The starting design is a 65-residue minibinder that rests two helices against a mostly helical face of its target, an HPt domain-containing protein from Clostridia.

Target sequence: MEEQEMNEALRKKLLGAGVDLDSALERFMGNEGLYLRFAGRFLEDRNYEELLKAMEKGDTKAAFAAAHTLKGVSGNLSFNCLYGRVAAVVEPLRCGDLEAARKLLPELSGAFEEIRAVLEELKI

Starting binder sequence: SEEQMQSILDFMREAIETAGERIAEVIEASGSMSAEETVRRIARILEYLGPLLGFAGQFYKQQAQ

The predicted pose of the binder on its target:
């Protein structure tokens, strides 16, 4: 197992990507390495890609399922900016309003890409 | 896969070990606090542990299905 600890540069990047680190570390009982390993598994999450695919196909039910799961994962990892953007997309999808969800998707994608970029640095 | 399952088990083990360390710290400090406060602090650690194990379990269910 790789032991990872949060240095100041990584902490700053996570905060800049909208992570609530105080909440994250409280939830992870002060274990920074445990948090980073949990957060690193976010790179394996396929729900963002499934959401994009479902939105392109017009499959509102699949889009809702993917968005709802992504919201839960984002909340568990204290990705507050992403969580808020996903939550905003979940509500129109719950109501079957695919076009309203599509309008909100660019902001969600932006937040996702910021998080992904920071997490990819952990794998180096 | 077998590797992914082992990784999930490692997450669970480490979360449990972390909780145990935090509980041991509370017990070592208990001479300077009431028994009620000691129990309250231990209960809070366990309240954090449960959701972490549930989150790891969600990954297990995704791998199995």
């Amino acid at each position: 197992m790789e032991e990872q600890e949060m240095n100041e540069a990584l902490r700053k990047k996570l905060l800049g990507a909208g992570v609530d680190l105080d909440s994250a570390l409280e939830r992870f009982m002060g274990n920074e390495g445990l948090y980073l390993r949990f957060a690193g598994r976010f790179l394996e999450d396929r729900n963002y890609e499934e959401l994009l695919k479902a939105m392109e196909k017009g499959d509102t039910k699949a889009a809702f399922a993917a968005a709802h799961t992504l919201k839960g994962v984002s909340g568990n990892l204290s990705f507050n900016c992403l969580y808020g953007r996903v939550a905003a997309v979940v509500e129109p999808l719950r109501c079957g309003d695919l076009e309203a969800a599509r309008k909100l998707l660019p902001e969600l994608s932006g937040a996702f890409e910021e998080i992904r970029a920071v997490l990819e640095e952990l794998k180096i | 896969s077998e590797e992914q399952m082992q990784s999930i088990l490692d997450f669970m083990r480490e979360a449990i070990e972390t909780a145990g360390e935090r509980i041991a710290e509370v017990i070592e400090a208990s001479g300077s606090m009431s028994a009620e406060e000691t129990v309250r602090r231990i209960a809070r650690i366990l309240e954090y542990l449960g959701p972490l194990l549930g989150f790891a379990g969600q990954f297990y269910k995704q791998q199995a299905q």

On the binder's first helix, F11 lies against target L34, R37, F38 and R41, E14 forms a salt bridge with target R37, and T18, A19 and R22 gather around target M29 in a loop. On the second helix, Y48 meets target E26, R27 and M29, L52 touches target F28, and F55 covers target F38, V73, N76 and L77.

All structures and changes in binding described here are computed predictions, with no measurement to confirm them. Each round makes one replacement in the template, meaning the best binder so far.

## Round 1: Position 44

What does R44K do on the binder's second helix?

Prediction: The variant ranks about level with the template, which stays as it is. Arginine forms a salt bridge with target E26, while lysine only grazes that residue. Keeping a positive charge nearby may be enough.

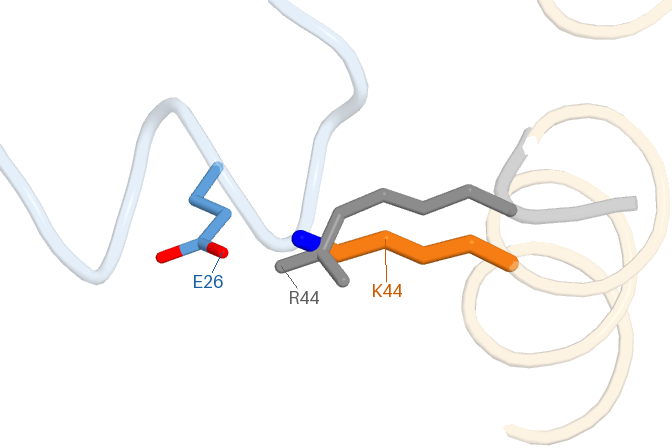
R44K beside target E26, with the old side chain in gray, the new one in orange and the target in blue. Dashes in these pictures mark polar contacts in a single prediction; the discussion ignores those that don't recur across predictions.

## Round 2: Position 51

How does P51D, also on the second helix, compare?

Prediction: Predicted affinity rises, and P51D enters the template. Neither residue holds a steady contact with the target in this comparison, and binder F55 loses touch with target V73 and L77, so the contacts do not explain the gain. Removing a proline may ease strain in the helix.

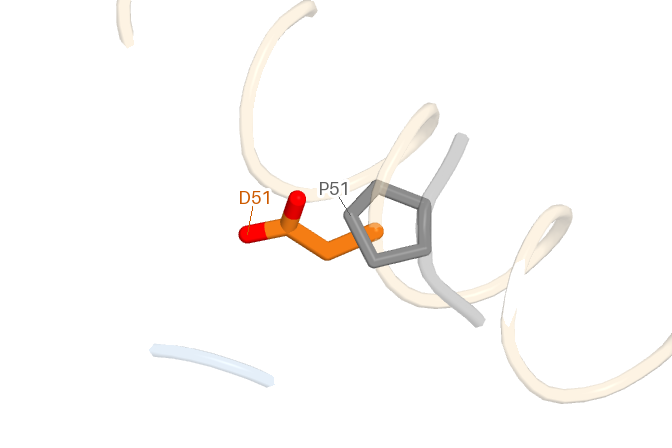
P51D, with no target residue near enough to be drawn.

## Round 3: Position 44

What follows when R44Y brings in an aromatic ring?

Prediction: Predicted affinity is lower, so R44 stays. Tyrosine gives up the salt bridge to target E26 and finds no lasting contact of its own. Since lysine is tolerated, the loss of positive charge is a plausible cause.

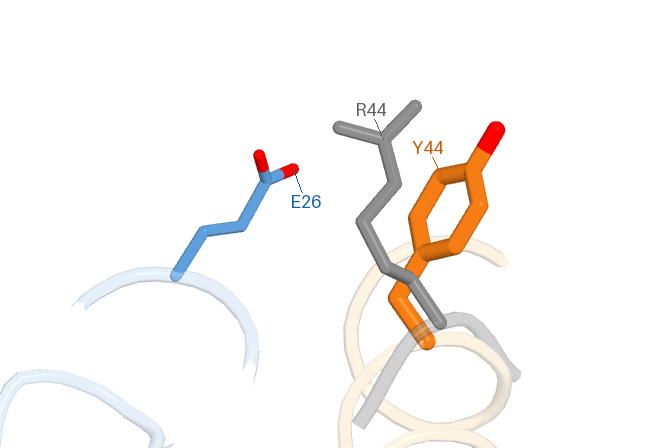
R44Y shown with target E26.

## Round 4: Position 45

Does shortening a second-helix side chain with I45V matter?

Prediction: Predicted affinity is essentially unchanged, and the template keeps I45. Both side chains only brush target M29, which suggests that the extra carbon of isoleucine adds little to the interface.

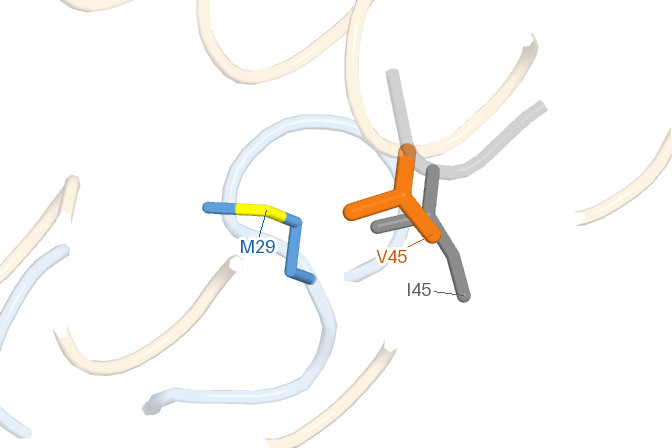
I45V next to target M29.

## Round 5: Position 11

How does the first helix respond to F11L?

Prediction: Predicted affinity increases greatly, and F11L is carried forward with P51D. In the template, phenylalanine contacts target F28, L34 and F38, whereas leucine settles against target R37, F38 and R41. Binder F55 also regains target V73 and L77, and binder A56 reaches target F38. The smaller hydrophobic side chain may let both helices seat better.

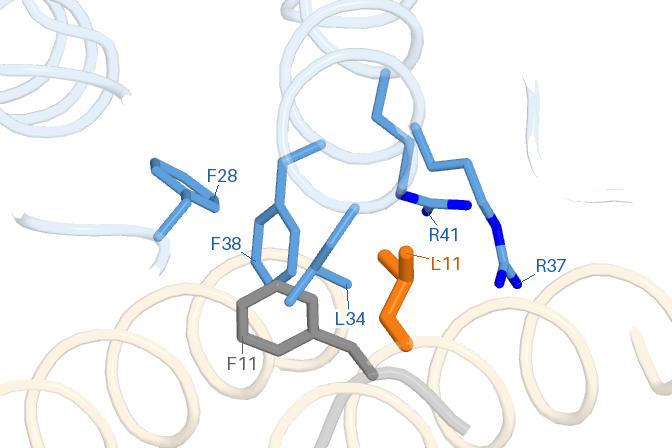
F11L among target F28, L34, R37, F38 and R41.

## Round 6: Position 52

What happens when L52Q puts an amide on the second helix?

Prediction: The variant ranks far lower and is set aside. Glutamine keeps leucine's contact with target F28, reaches F38 and hydrogen bonds to the backbone of target R27, while binder Y48 loses target M29. The new contacts may not repay the cost of fitting a longer, polar side chain among aromatic rings.

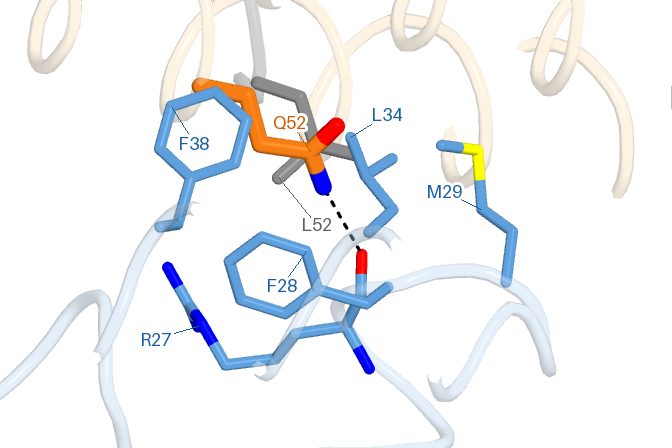
L52Q with target R27, F28, M29, L34 and F38.

## Round 7: Position 55

What is the effect of exchanging a ring for a charge with F55K?

Prediction: Predicted affinity falls sharply, and the replacement is dropped. Lysine still touches target F38 and N76 but lacks the ring's contacts with V73 and L77. Binder L52 takes over from A56 against target F38. A charged group probably suits this largely hydrophobic patch poorly.

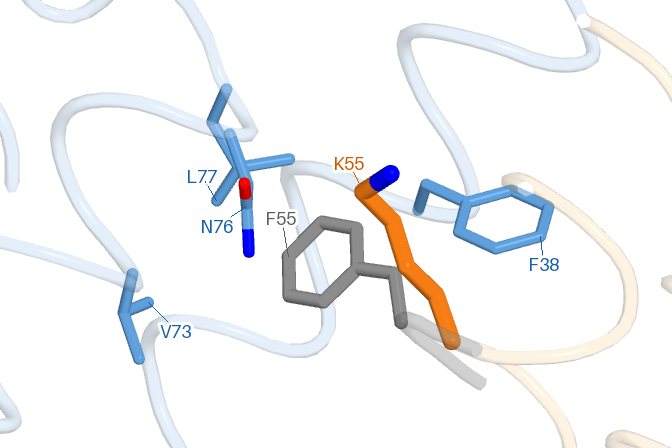
F55K facing target F38, V73, N76 and L77.

## Round 8: Position 52

How does the acidic replacement L52E fare?

Prediction: Predicted affinity is much lower, leaving the template unchanged. Leucine rests on target F28, but the glutamate variant cannot be placed reliably, so its contacts are unknown. Both extra length and a charge beside an aromatic ring could be costly.

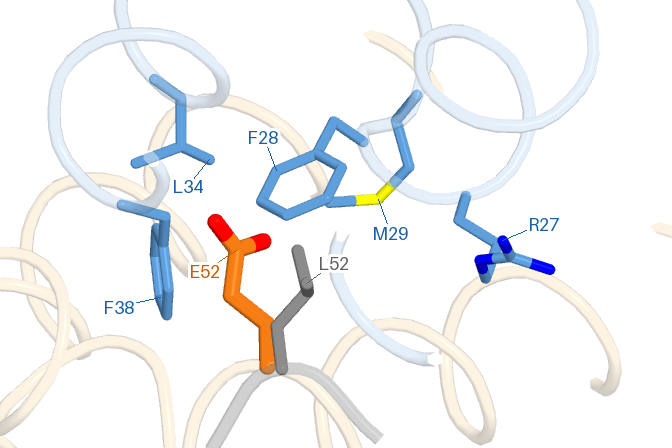
L52E laid onto the template's pose, with target R27, F28, M29, L34 and F38.

## Round 9: Position 52

Where does L52N, with its shorter amide, rank?

Prediction: It ranks about the same as the template and is not adopted. Asparagine preserves the contact with target F28 and, like glutamine, hydrogen bonds to the backbone of target R27. It resembles leucine in length and branching, so shape may count for more here than hydrophobicity alone.

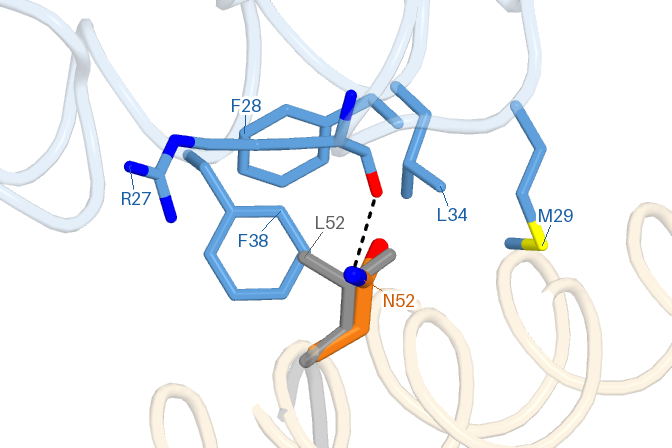
L52N near target R27, F28, M29, L34 and F38.

## Round 10: Position 52

What about L52M, which is hydrophobic but unbranched?

Prediction: Predicted affinity decreases, and leucine remains. Methionine touches target M29 as well as F28, yet the wider reach brings no benefit. This fits a site that prefers a compact, branched side chain.

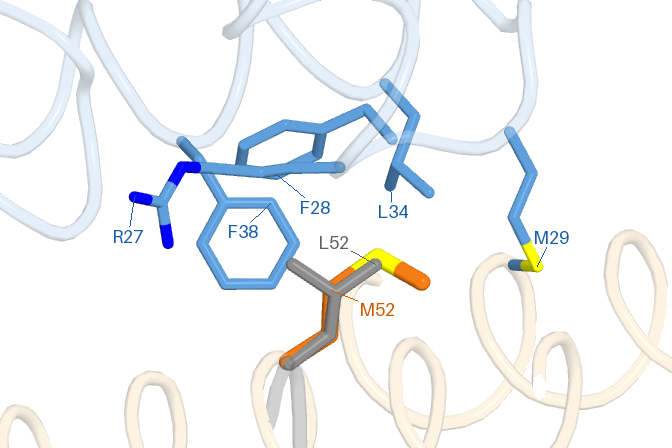
L52M alongside target R27, F28, M29, L34 and F38.

## Round 11: Position 56

What does added bulk from A56I do on the second helix?

Prediction: The design ranks lower, so A56 is retained. Alanine and isoleucine both lie against target F38, and in the variant binder L52 touches that ring too. The larger side chain may crowd a spot that alanine already fills.

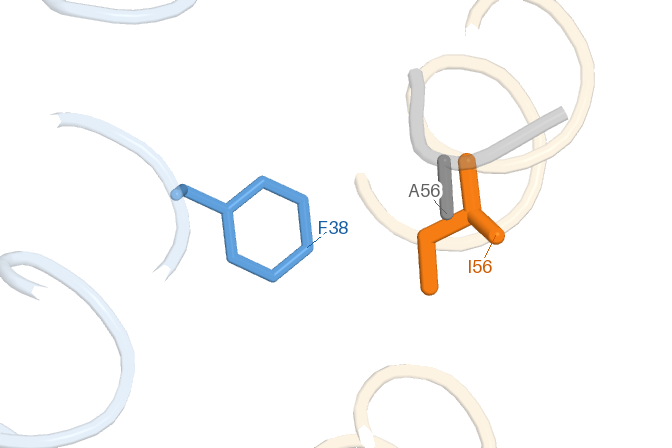
A56I beside target F38.

## Round 12: Position 48

How does Y48N, from a ring to a small amide, affect the design?

Prediction: Predicted affinity holds roughly steady, and Y48 stays. Tyrosine hydrogen bonds to target E26 and lies along E26, R27 and M29. Asparagine bonds to the backbone of target E26 and still touches R27 and M29, apparently preserving enough of that role.

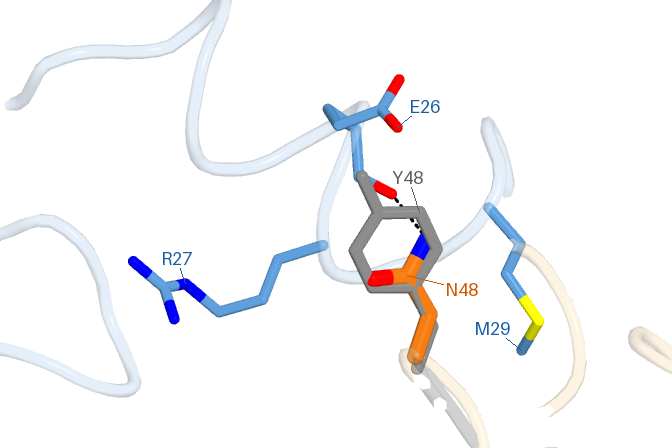
Y48N with target E26, R27 and M29.

## Round 13: Position 15

What comes of A15E on the first helix?

Prediction: Predicted affinity falls steeply, and alanine is kept. It makes only glancing contact with target M29 and L34, and the variant has no dependable bound model. A long, charged side chain may not fit beside those hydrophobic residues, so light contact need not mean spare room.

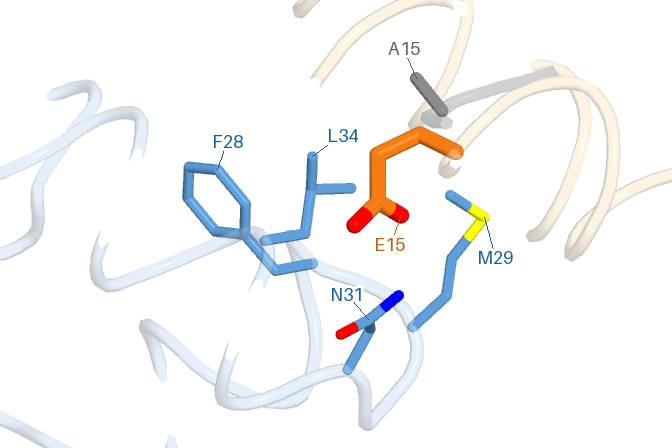
A15E overlaid on the template's pose, with target F28, M29, N31 and L34.

## Round 14: Position 11

How does the basic replacement L11R compare with the template?

Prediction: It ranks far lower, and L11 stays. Leucine nestles against target R37, F38 and R41, while the arginine variant's placement is uncertain. Repulsion from the target arginines and loss of hydrophobic packing are both plausible causes.

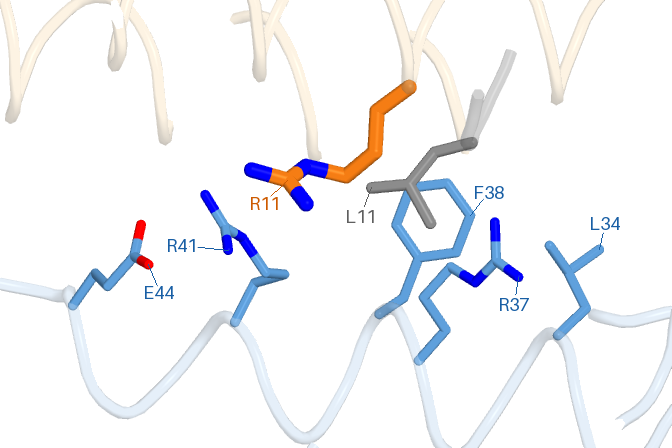
L11R among target L34, R37, F38, R41 and E44.

## Round 15: Position 7

What does S7E do early in the first helix?

Prediction: Predicted affinity hardly moves, so serine remains. Its hydrogen bond to target R41 becomes a salt bridge, but the glutamate also sits near the like charge of target E44. Elsewhere, binder R44 loses its bridge to target E26. These effects may cancel.

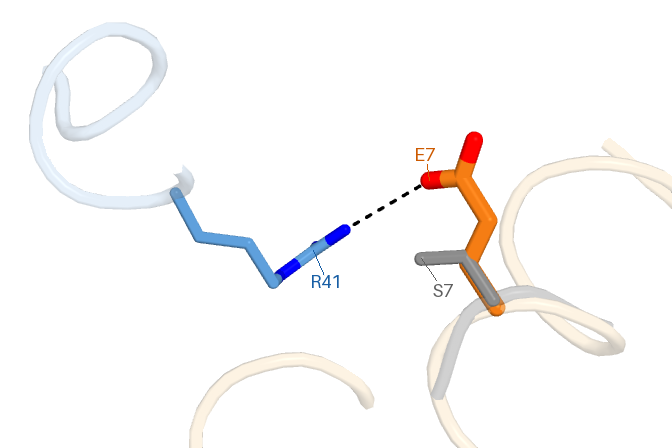
S7E next to target R41.

## Round 16: Position 55

What happens when F55L swaps the ring for an aliphatic side chain?

Prediction: Predicted affinity is higher, and F55L joins F11L/P51D in the template. Leucine keeps target F38, V73 and L77 while releasing N76. Binder I8, L52 and Q58 gain contacts with target R41, R27 and V73, respectively, though binder S7 loses its hydrogen bond to R41. A smaller side chain that is still hydrophobic may allow a closer fit.

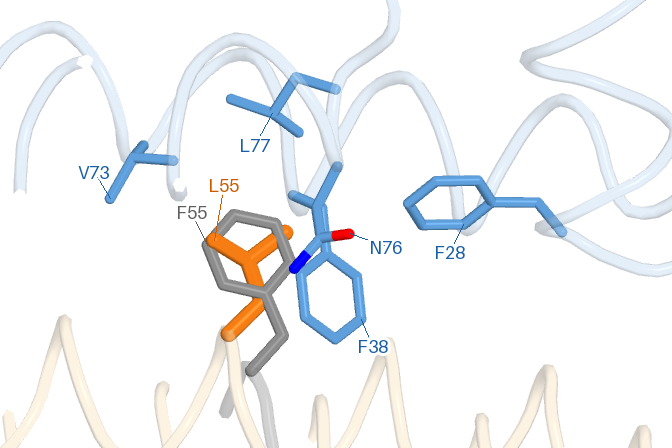
F55L with target F28, F38, V73, N76 and L77.

## Round 17: Position 10

Does lengthening a first-helix acid with D10E change anything?

Prediction: The two designs rank about equally, and D10 is kept. Aspartate only skims target R37, and glutamate has no consistent partner, as might be expected at the edge of an interface.

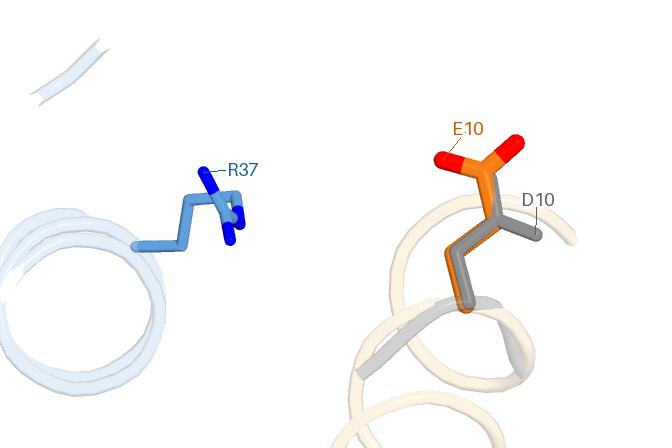
D10E near target R37.

## Round 18: Position 52

How does the large ring of L52W fare?

Prediction: Predicted affinity decreases greatly, so the template keeps leucine, which now touches target R27 and F28. Tryptophan adds target M29, L34 and F38, plus a hydrogen bond to the R27 backbone. Binder S7 regains its bond to target R41, but binder D51 stops resting against target R27. Despite the broader contact, the ring is probably too bulky for this site.

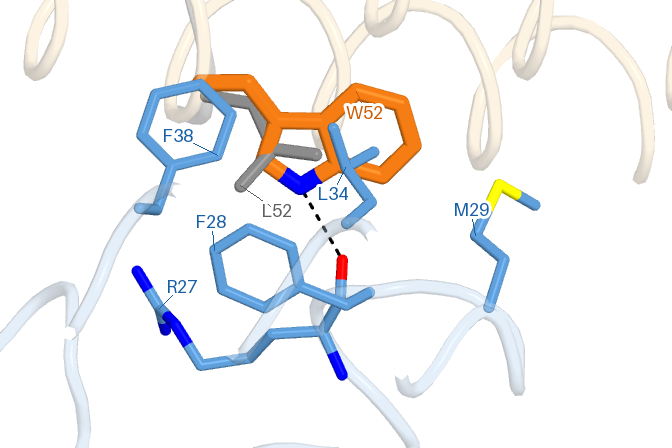
L52W amid target R27, F28, M29, L34 and F38.

## Round 19: Position 56

What results from introducing a charge with A56D?

Prediction: The variant ranks much lower and is not taken forward. Like alanine, aspartate lies on target F38, where burying a charge is likely to be costly. Binder D51 loses its salt bridge and packing with target R27, and binder I8 leaves target R41. New contacts from binder S7, Q58 and F59 to target R41, T69 and F42, respectively, do not appear to compensate.

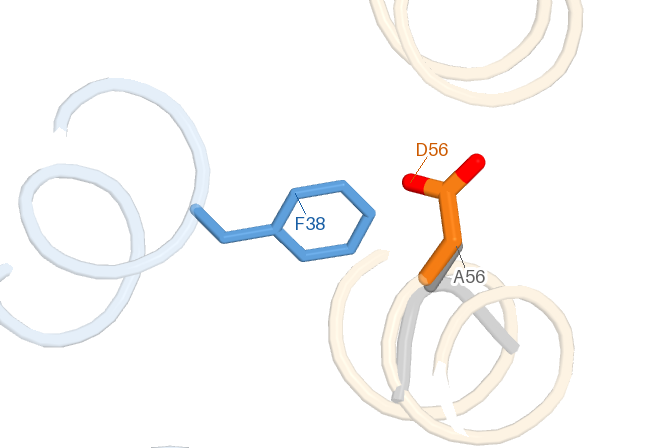
A56D against target F38.

## The resulting design

The best design overall is F11L/P51D/F55L, with a confidently modelled interface and far higher predicted affinity than the start.

Final binder sequence: SEEQMQSILDLMREAIETAGERIAEVIEASGSMSAEETVRRIARILEYLGDLLGLAGQFYKQQAQ

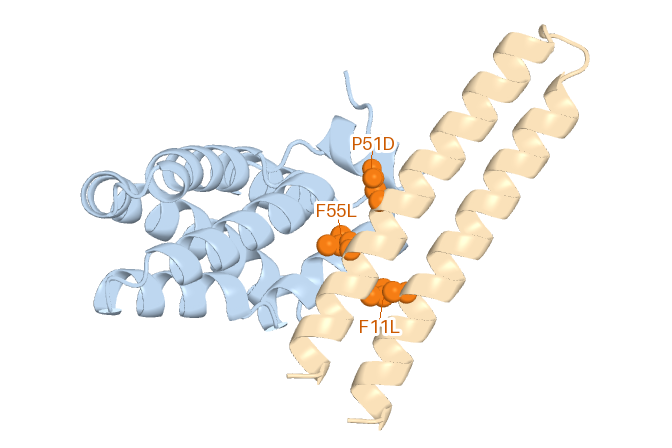
The whole complex, with the target in pale blue, the binder in pale orange and the F11L/P51D/F55L side chains as orange spheres.

## What does this target want from a binder?

The predictions favor a compact hydrophobic core, with binder positions 11, 52, 55 and 56 covering target F28, F38, V73 and L77. Leucine ranks above phenylalanine at 11 and 55, and alanine is the best residue tried at 56. Position 52 appears to need leucine's size and shape, with asparagine an even substitute.

Around this core, the predictions favor a positive charge at binder position 44, alanine over glutamate at 15, and aspartate over proline at 51, where it pairs with target R27 in the final model. Binder E14, T18, R22 and Q62 supply further polar contacts, and F59 lies on target F38 and R41, although no round tests these positions. The replacements tried at binder positions 7, 10, 45 and 48 make little difference.

The predictions weigh most heavily against the charged residues tried at binder positions 11, 15, 52, 55 and 56, and against glutamine or tryptophan at 52. Methionine at 52 and isoleucine at 56 are disfavored too, suggesting that a close fit matters more on this surface than added bulk or extra contacts.